# A nanobody meets a YchJ-like protein

The starting design is a 124-residue nanobody that sits across helices and strands of its target, a bacterial YchJ-like middle NTF2-like domain-containing protein.

Target: MAGCYCGSGVAYESCCGPIHEGAAKADTAEKLMRARYSAFGARKAEFLHQSLHPDHRHDHDIEATRRWAENAEWLGLQIVDVQGGGEADEEGSVEFIATYKEGGMVRPHHEISRFLKQDGDWYFVDGQLVVPKTEKRHQPKVGRNDPCPCGSGKKYKKCCGV

Starting nanobody: QVQLQESGGGLVQAGGSLRLSCAASGRTDSILMIGWFRQAPGKEREFVATVSVVLRSYVYADFVKGRFTLSRDNAKNMVYLQMNSLKPEDTAVYYCGAALELTSDLSPGQYDYWGQGTQVTVSS

The two are predicted to dock like this:
């Protein structure tokens, strides 16, 4: 039996499932972040909407979110850092990398998400996209299609780069 | 199809403010990213700020952080760029761009639809 979408190693029905169905609450910002990631994989667009801070639901397109979740394959979640967001806190942030496949391409989403507790419940507020490491083109000393530096006249990928 | 129309550009003194608006129409429910780019004469179009509408994830170019704020009104299909503390170097045509895919590649080539642009001129 595979573990929950969020990567906890616990079955979905014992991890994020109860949170999605309203039987349990995410009592930390990190748990809410995991539940929100799992909601993309489990196709719980209503949960993604309801877990937004009330002041920020008005600009959420739940149908666009549902379509996107359904059109992607959700491959994993890595929690990079957590600042605050514990049970006794009122604010927190979670830095994460979500990996998904869309249109045949595997893509990372690297974000620092901000959370607030209101009336005892944690909510997602907004995120800051972490850029531009995936956008940098490192200039390799030899490109795959460049002439091989050995002087053979062959492309690097067909000579020394295999 | 998506159509984008910018407004709010104009002439402003250095240190002043402008608020740009982008009205989206058509199949706006297919937009996953929407934001602002700019192009000064003789230069390439460069990223200013964008948001992932499905994730509420924002990103700003390093040169405009702290001076510009991007916001949305989803009910009106509007995206705004509040530009404060404007400098002559901010003089450019500002474009609203929309992408049908999420991407961390913020280059103009990743955006599928564009408005016609609105001129911002900052006098010294």
């Amino acid at each position: 039996m595979a573990g929950c979408y969020c990567g906890s190693g616990v079955a979905y029905e014992s991890c994020c499932g109860p949170i999605h169905e309203g039987a349990a609450k995410a009592d930390t910002a990190e748990k809410l972040m995991r539940a929100r990631y799992s909601a993309f994989g489990a196709r719980k667009a209503e949960f993604l909407h309801q877990s937004l801070h009330p002041d920020h639901r008005h600009d959420h397109d739940i149908e666009a979110t549902r379509r996107w979740a359904e059109n992607a394959e959700w491959l994993g979640l890595q929690i990079v850092d957590v600042q605050g967001g514990g049970e006794a806190d009122e604010e927190g942030s979670v830095e994460f990398i979500a990996t998904y496949k869309e249109g045949g391409m595997v893509r990372p989403h690297h974000e620092i998400s901000r959370f607030l507790k209101q009336d005892g419940d944690w909510y997602f507020v907004d995120g800051q996209l972490v850029v531009p490491k995936t956008e940098k083109r490192h200039q390799p000393k030899v490109g795959r299609n460049d002439p091989c530096p050995c002087g053979s006249g062959k492309k690097y990928k067909k000579c020394c780069g295999v | 199809q998506v159509q984008l129309q910018e407004s709010g550009g104009g002439l402003v003194q250095a240190g002043g403010s402008l608020r740009l608006s982008c009205a989206a129409s058509g199949r706006t429910d297919s937009i996953l990213m929407i934001g602002w780019f700019r192009q000064a004469p003789g230069k390439e179009r460069e990223f200013v700020a964008t948001v992932s509408v499905v994730l509420r994830s924002y990103v700003y170019a390093d040169f405009v952080k702290g001076r510009f704020t991007l916001s949305r009104d989803n009910a009106k299909n509007m995206v705004y760029l509040q530009m404060n503390s404007l400098k002559p170097e901010d003089t450019a045509v500002y474009y609203c761009g929309a992408a049908l895919e999420l991407t961390s590649d913020l280059s103009p080539g990743q955006y599928d639809y564009w408005g016609q642009g609105t001129q911002v001129t900052v006098s010294s």

Numbering is sequential along each chain, with no antibody scheme. The binder's CDR2 loop is central: Val54 and Leu55 rest against target Trp68, while Arg56 and Tyr58 pair backbones with the target around Gly127 and Leu129. On the flanks, CDR1 and CDR3 form salt bridges with target Arg67 and Arg107, respectively.

All structures and binding effects here are computed and would need confirming by experiment. Each mutant is compared with the parent sequence, the best design so far, and only improvements carry forward.

## The helical face and its aromatic pocket

Q: Say we engineer D29S into the binder. Gain, loss, or no real change in binding?

A: No real change is predicted. In CDR1, Asp29 forms a salt bridge and a backbone hydrogen bond with target Arg67, which serine only grazes. The charge pair seems to be worth little, perhaps because water competes for it.

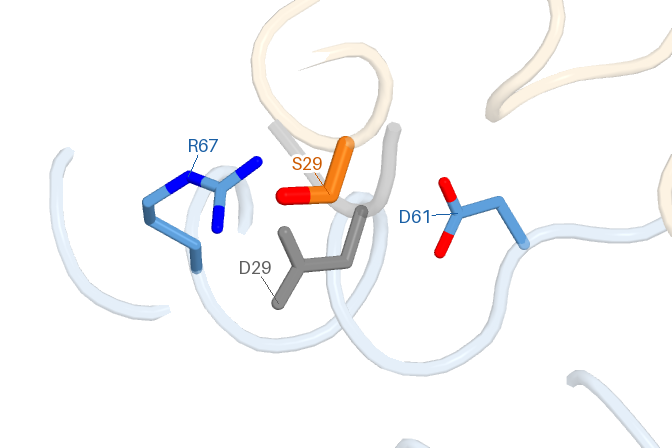
D29S beside target Asp61 and Arg67, with the old side chain gray, the new one orange and target residues blue. The close-ups each come from a single predicted structure, whose polar contacts are dashed; the text follows the consensus of the predictions, so the two can differ.

Q: True or false: L55F strengthens binding to the target.

A: True, predicted binding improves. Binder Leu55 nestles among target Phe40, Trp68 and His109. Phenylalanine keeps those partners and also reaches Trp74, so its larger, flat ring probably fills this aromatic pocket better. L55F joins the parent sequence.

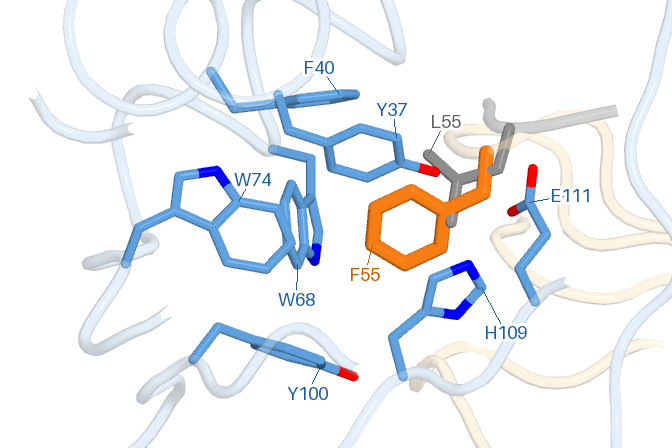
L55F among target Phe40, Trp68, Trp74 and His109.

## The CDR3 and CDR1 flanks

Q: Is G109S expected to increase the binder's affinity?

A: No; no change is expected. Neither glycine nor serine at this CDR3 position keeps a lasting contact with the target.

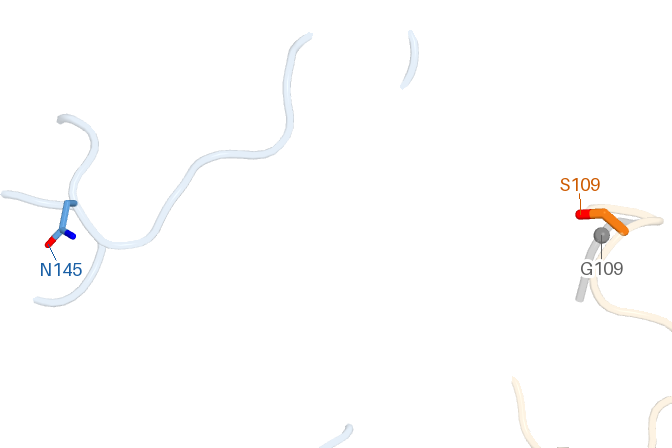
G109S with target Asn145.

Q: Does D29S, now alongside Phe55, make this a weaker binder?

A: No, modelled binding is about the same. Serine gives up the salt bridge to target Arg67 but keeps the backbone hydrogen bond, which needs no charged side chain.

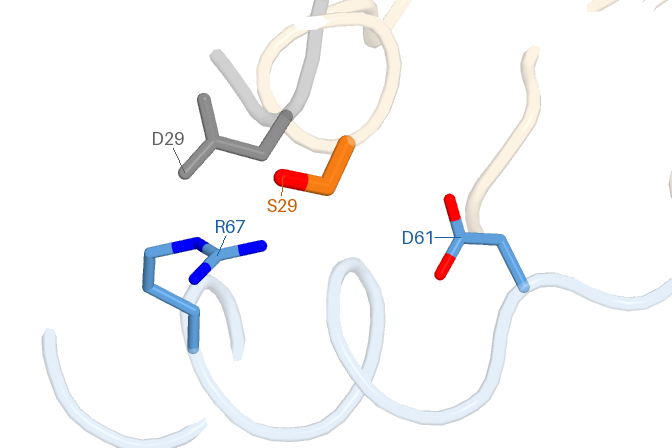
D29S with target Asp61 and Arg67.

Q: How does S104I alter the way the binder recognises the target?

A: Predicted recognition is essentially unchanged. In CDR3, Ser104 skims target Leu129 and Val131, whereas isoleucine leans on target Pro132. That hydrophobic contact may be too peripheral to matter.

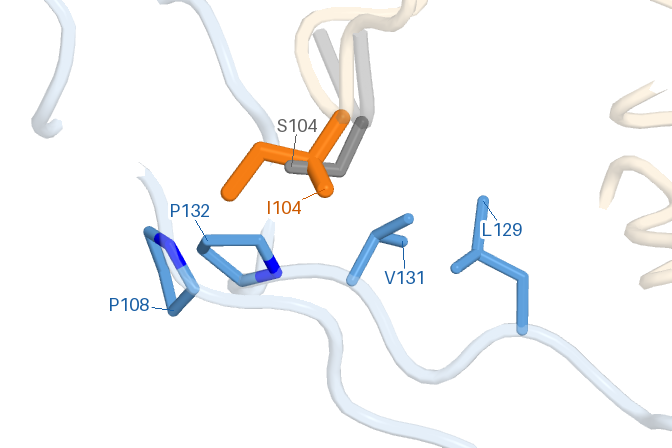
S104I near target Leu129, Val131 and Pro132.

## Around the pocket and along the strands

Q: Say we introduce S57A and L102N together. Gain, loss, or no real change?

A: A predicted gain. Binder Ala57 loses serine's hydrogen bonds to target His109 and Glu111 but fits against Glu111 and Leu129. Binder Asn102 touches target Trp68 as leucine does, though the backbone hydrogen bond to target Arg107 disappears. These contacts don't readily explain the gain, and neither replacement can be credited alone. Both enter the parent sequence.

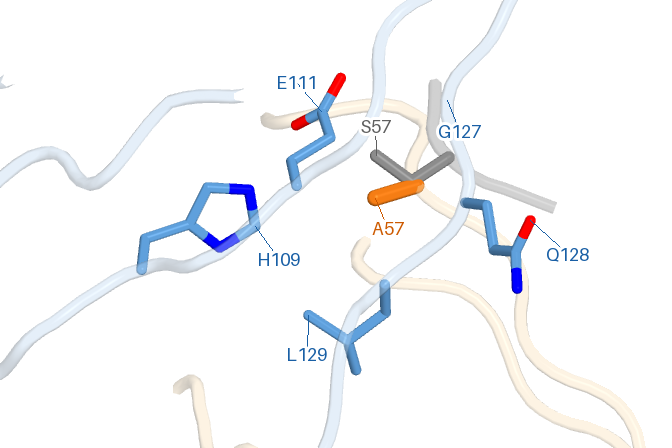
S57A with target His109, Glu111 and Leu129.

Q: True or false: V54I with N102S strengthens binding.

A: False; computed binding is essentially unchanged. Binder Ile54 keeps target Trp68 and trades Ala64 and Thr65 for Phe40, which binder Phe55 stops touching. The shorter Ser102 loses its contact with target Trp68. The packing seems rearranged without net benefit.

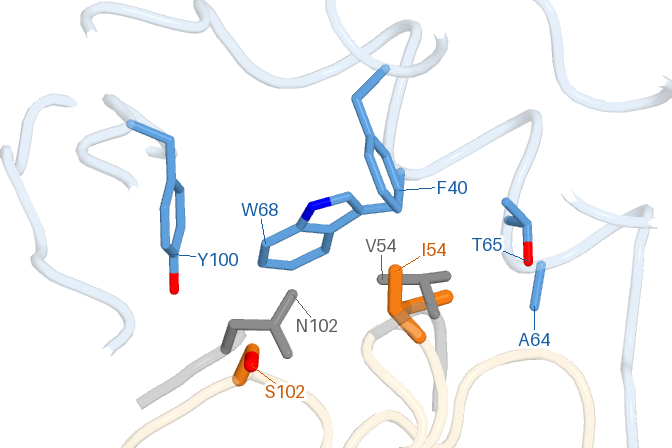
V54I and N102S with target Phe40, Ala64, Thr65, Trp68 and Tyr100.

Q: Is D29S expected to increase affinity with Ala57 and Asn102 in place?

A: No; no change is expected. Hydrogen bonds from serine's side chain and backbone replace the salt bridge to target Arg67, apparently an even exchange.

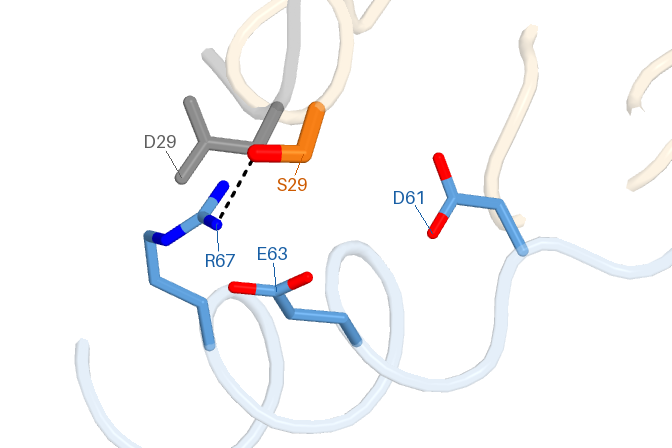
D29S near target Asp61, Glu63 and Arg67.

Q: Do F55Y and Y58W together make this a weaker binder?

A: Yes, it is predicted to be weaker. Binder Tyr55 stays in the pocket and hydrogen-bonds to target Trp68, but loses contact with target Tyr100. Binder Trp58 keeps the backbone pairing but no longer rests on target Asp126. Burying a hydroxyl may be costly, or the bulkier indole may fit poorly; this mutant cannot separate the two.

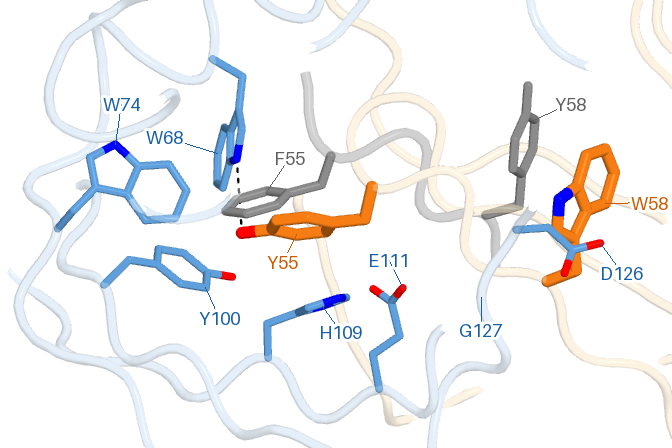
F55Y and Y58W with target Trp68, Trp74, Tyr100 and Asp126.

Q: How does G109S alter recognition in the current parent sequence?

A: Modelled recognition stays about the same. Glycine has no stable partner, and serine merely brushes target Gly143 and Arg144.

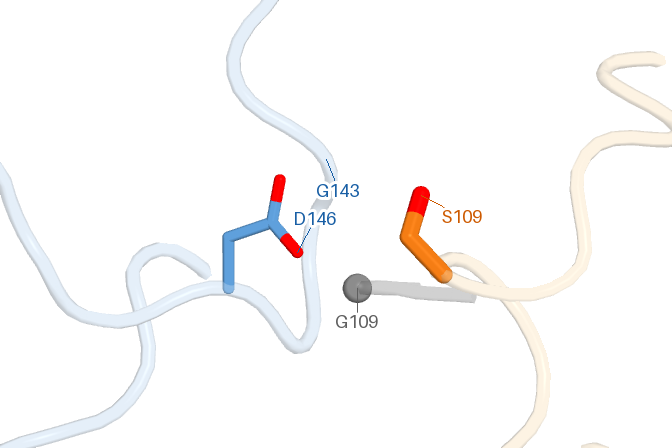
G109S near target Gly143 and Asp146.

Q: Say we engineer in R56A. Gain, loss, or no real change?

A: No real change is predicted. Alanine gives up arginine's salt bridge to target Asp59 and its contacts with Leu52 and His56, yet still touches target Phe124 and pairs backbones with Gly127. The main chain may be what counts here, although new hydrogen bonds from binder Asn102 to target Tyr100 could also compensate.

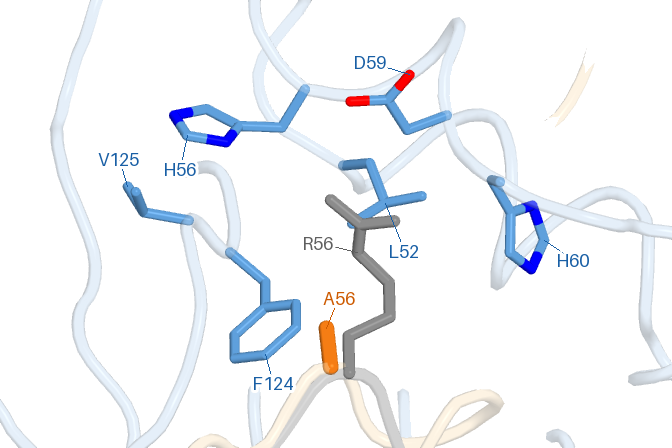
R56A with target Leu52, His56, Asp59 and Phe124.

## The margins of the interface

Q: True or false: M33V strengthens binding.

A: False; predicted binding gets weaker. In CDR1, Met33 hardly reaches target Leu129, and valine has no lasting contact, so direct interactions explain little. The shorter, branched side chain may support the binding loops less well. Binder Phe55 also loses target Phe40, though that happens without penalty in the V54I and N102S mutant.

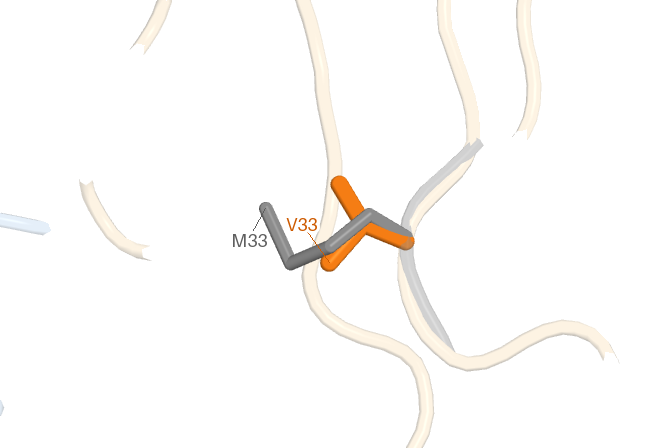
M33V, with the old binder laid onto the new pose and no target residue close enough to draw.

Q: Is L106F with S107G expected to increase affinity?

A: No; a decrease is expected. Binder Phe106 keeps leucine's contact with target Val131 and adds Leu129, while binder position 107 stays unengaged. Binder Phe55 again loses target Phe40. The larger ring might disturb the fit, or glycine might loosen CDR3, but neither is tested alone.

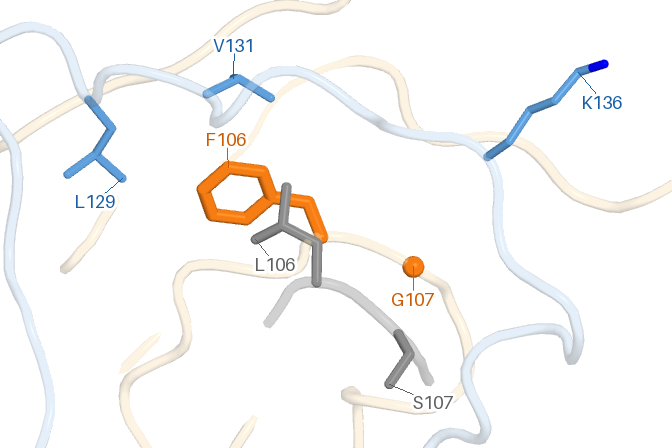
L106F and S107G near target Leu129, Val131 and Lys136.

Q: Does Q110R make this a weaker binder?

A: No, a stronger one is predicted. Binder Gln110 has no stable target contact, and arginine lands near the similarly charged target Arg107, which does not explain a gain. The benefit may be indirect: binder Val54 now touches target Phe40, and binder Arg56 and Asn102 gain hydrogen bonds to target Val125 and Tyr100, respectively. Q110R joins the parent sequence.

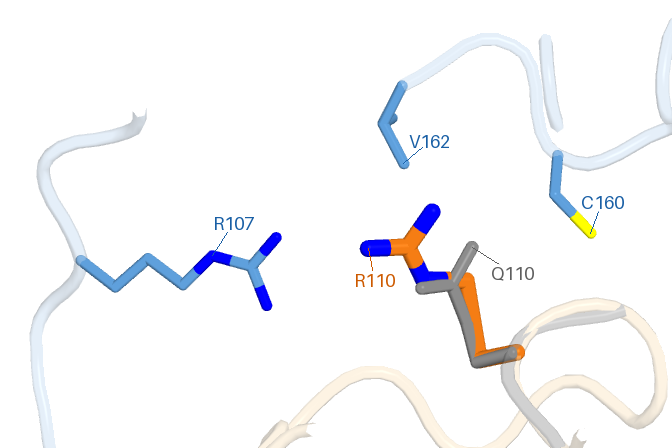
Q110R with target Arg107, Cys160 and Val162, the old binder laid onto the new pose.

## The CDR2 core

Q: How do Y58R and N102I together alter recognition?

A: Predicted recognition worsens. Binder Arg58 keeps the backbone pairing and gains a salt bridge to target Asp59, but loses tyrosine's packing against Asp126. Binder Ile102 still touches target Trp68, without asparagine's hydrogen bonds to Tyr100 and His109. The binder also shifts on the target, and either replacement could be responsible.

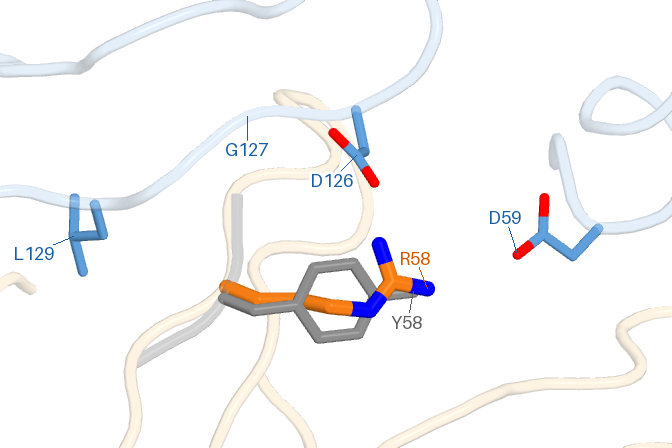
Y58R with target Asp59, Asp126, Gly127 and Leu129.

Q: Say we engineer F55L into the parent sequence. Gain, loss, or no real change?

A: A predicted loss. Leucine keeps target Phe40, Trp68 and His109 but falls short of Trp74 and Phe96. This reversal supports the inference that the pocket rewards the ring's extra reach.

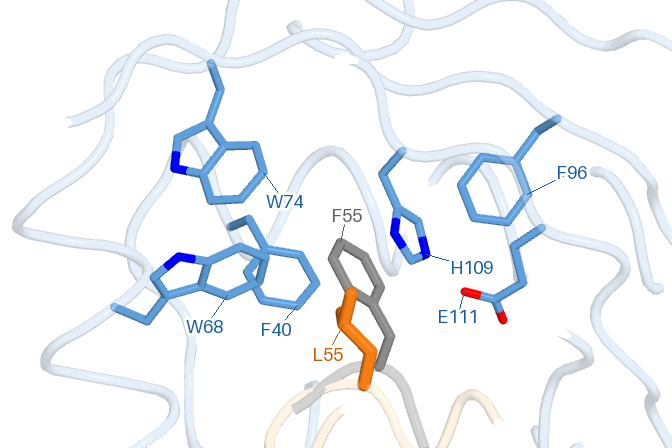
F55L among target Phe40, Trp68, Trp74, Phe96 and His109.

## What this target wants

The best design carries L55F, S57A, L102N and Q110R. It is predicted to bind far better than the start, with a confidently modelled interface.

Best design: QVQLQESGGGLVQAGGSLRLSCAASGRTDSILMIGWFRQAPGKEREFVATVSVVFRAYVYADFVKGRFTLSRDNAKNMVYLQMNSLKPEDTAVYYCGAALENTSDLSPGRYDYWGQGTQVTVSS

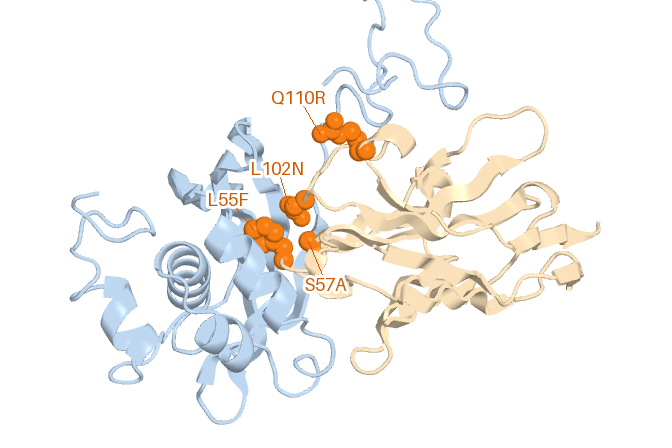
The whole final complex, with the target pale blue, the binder pale orange and side chains that differ from the start as orange spheres.

The predictions favor an interface built on CDR2. The clearest preference is phenylalanine over leucine at binder position 55, in the pocket lined by target Phe40, Trp68, Trp74, Phe96 and His109. Beside it, valine suits binder position 54, while positions 56 and 58 pair backbones with the target. Position 56 accepts arginine or alanine; tyrosine is the safest choice at 58.

They also favor a small alanine at binder position 57 together with a polar asparagine at 102, and arginine at 110 for reasons that remain unclear. Binder positions 29, 104 and 109 are indifferent to the replacements tried.

The predictions argue against M33V and against the pairs F55Y with Y58W, Y58R with N102I, and L106F with S107G. Overall, filling the aromatic pocket appears to matter more than keeping salt bridges to target Arg67 or Asp59.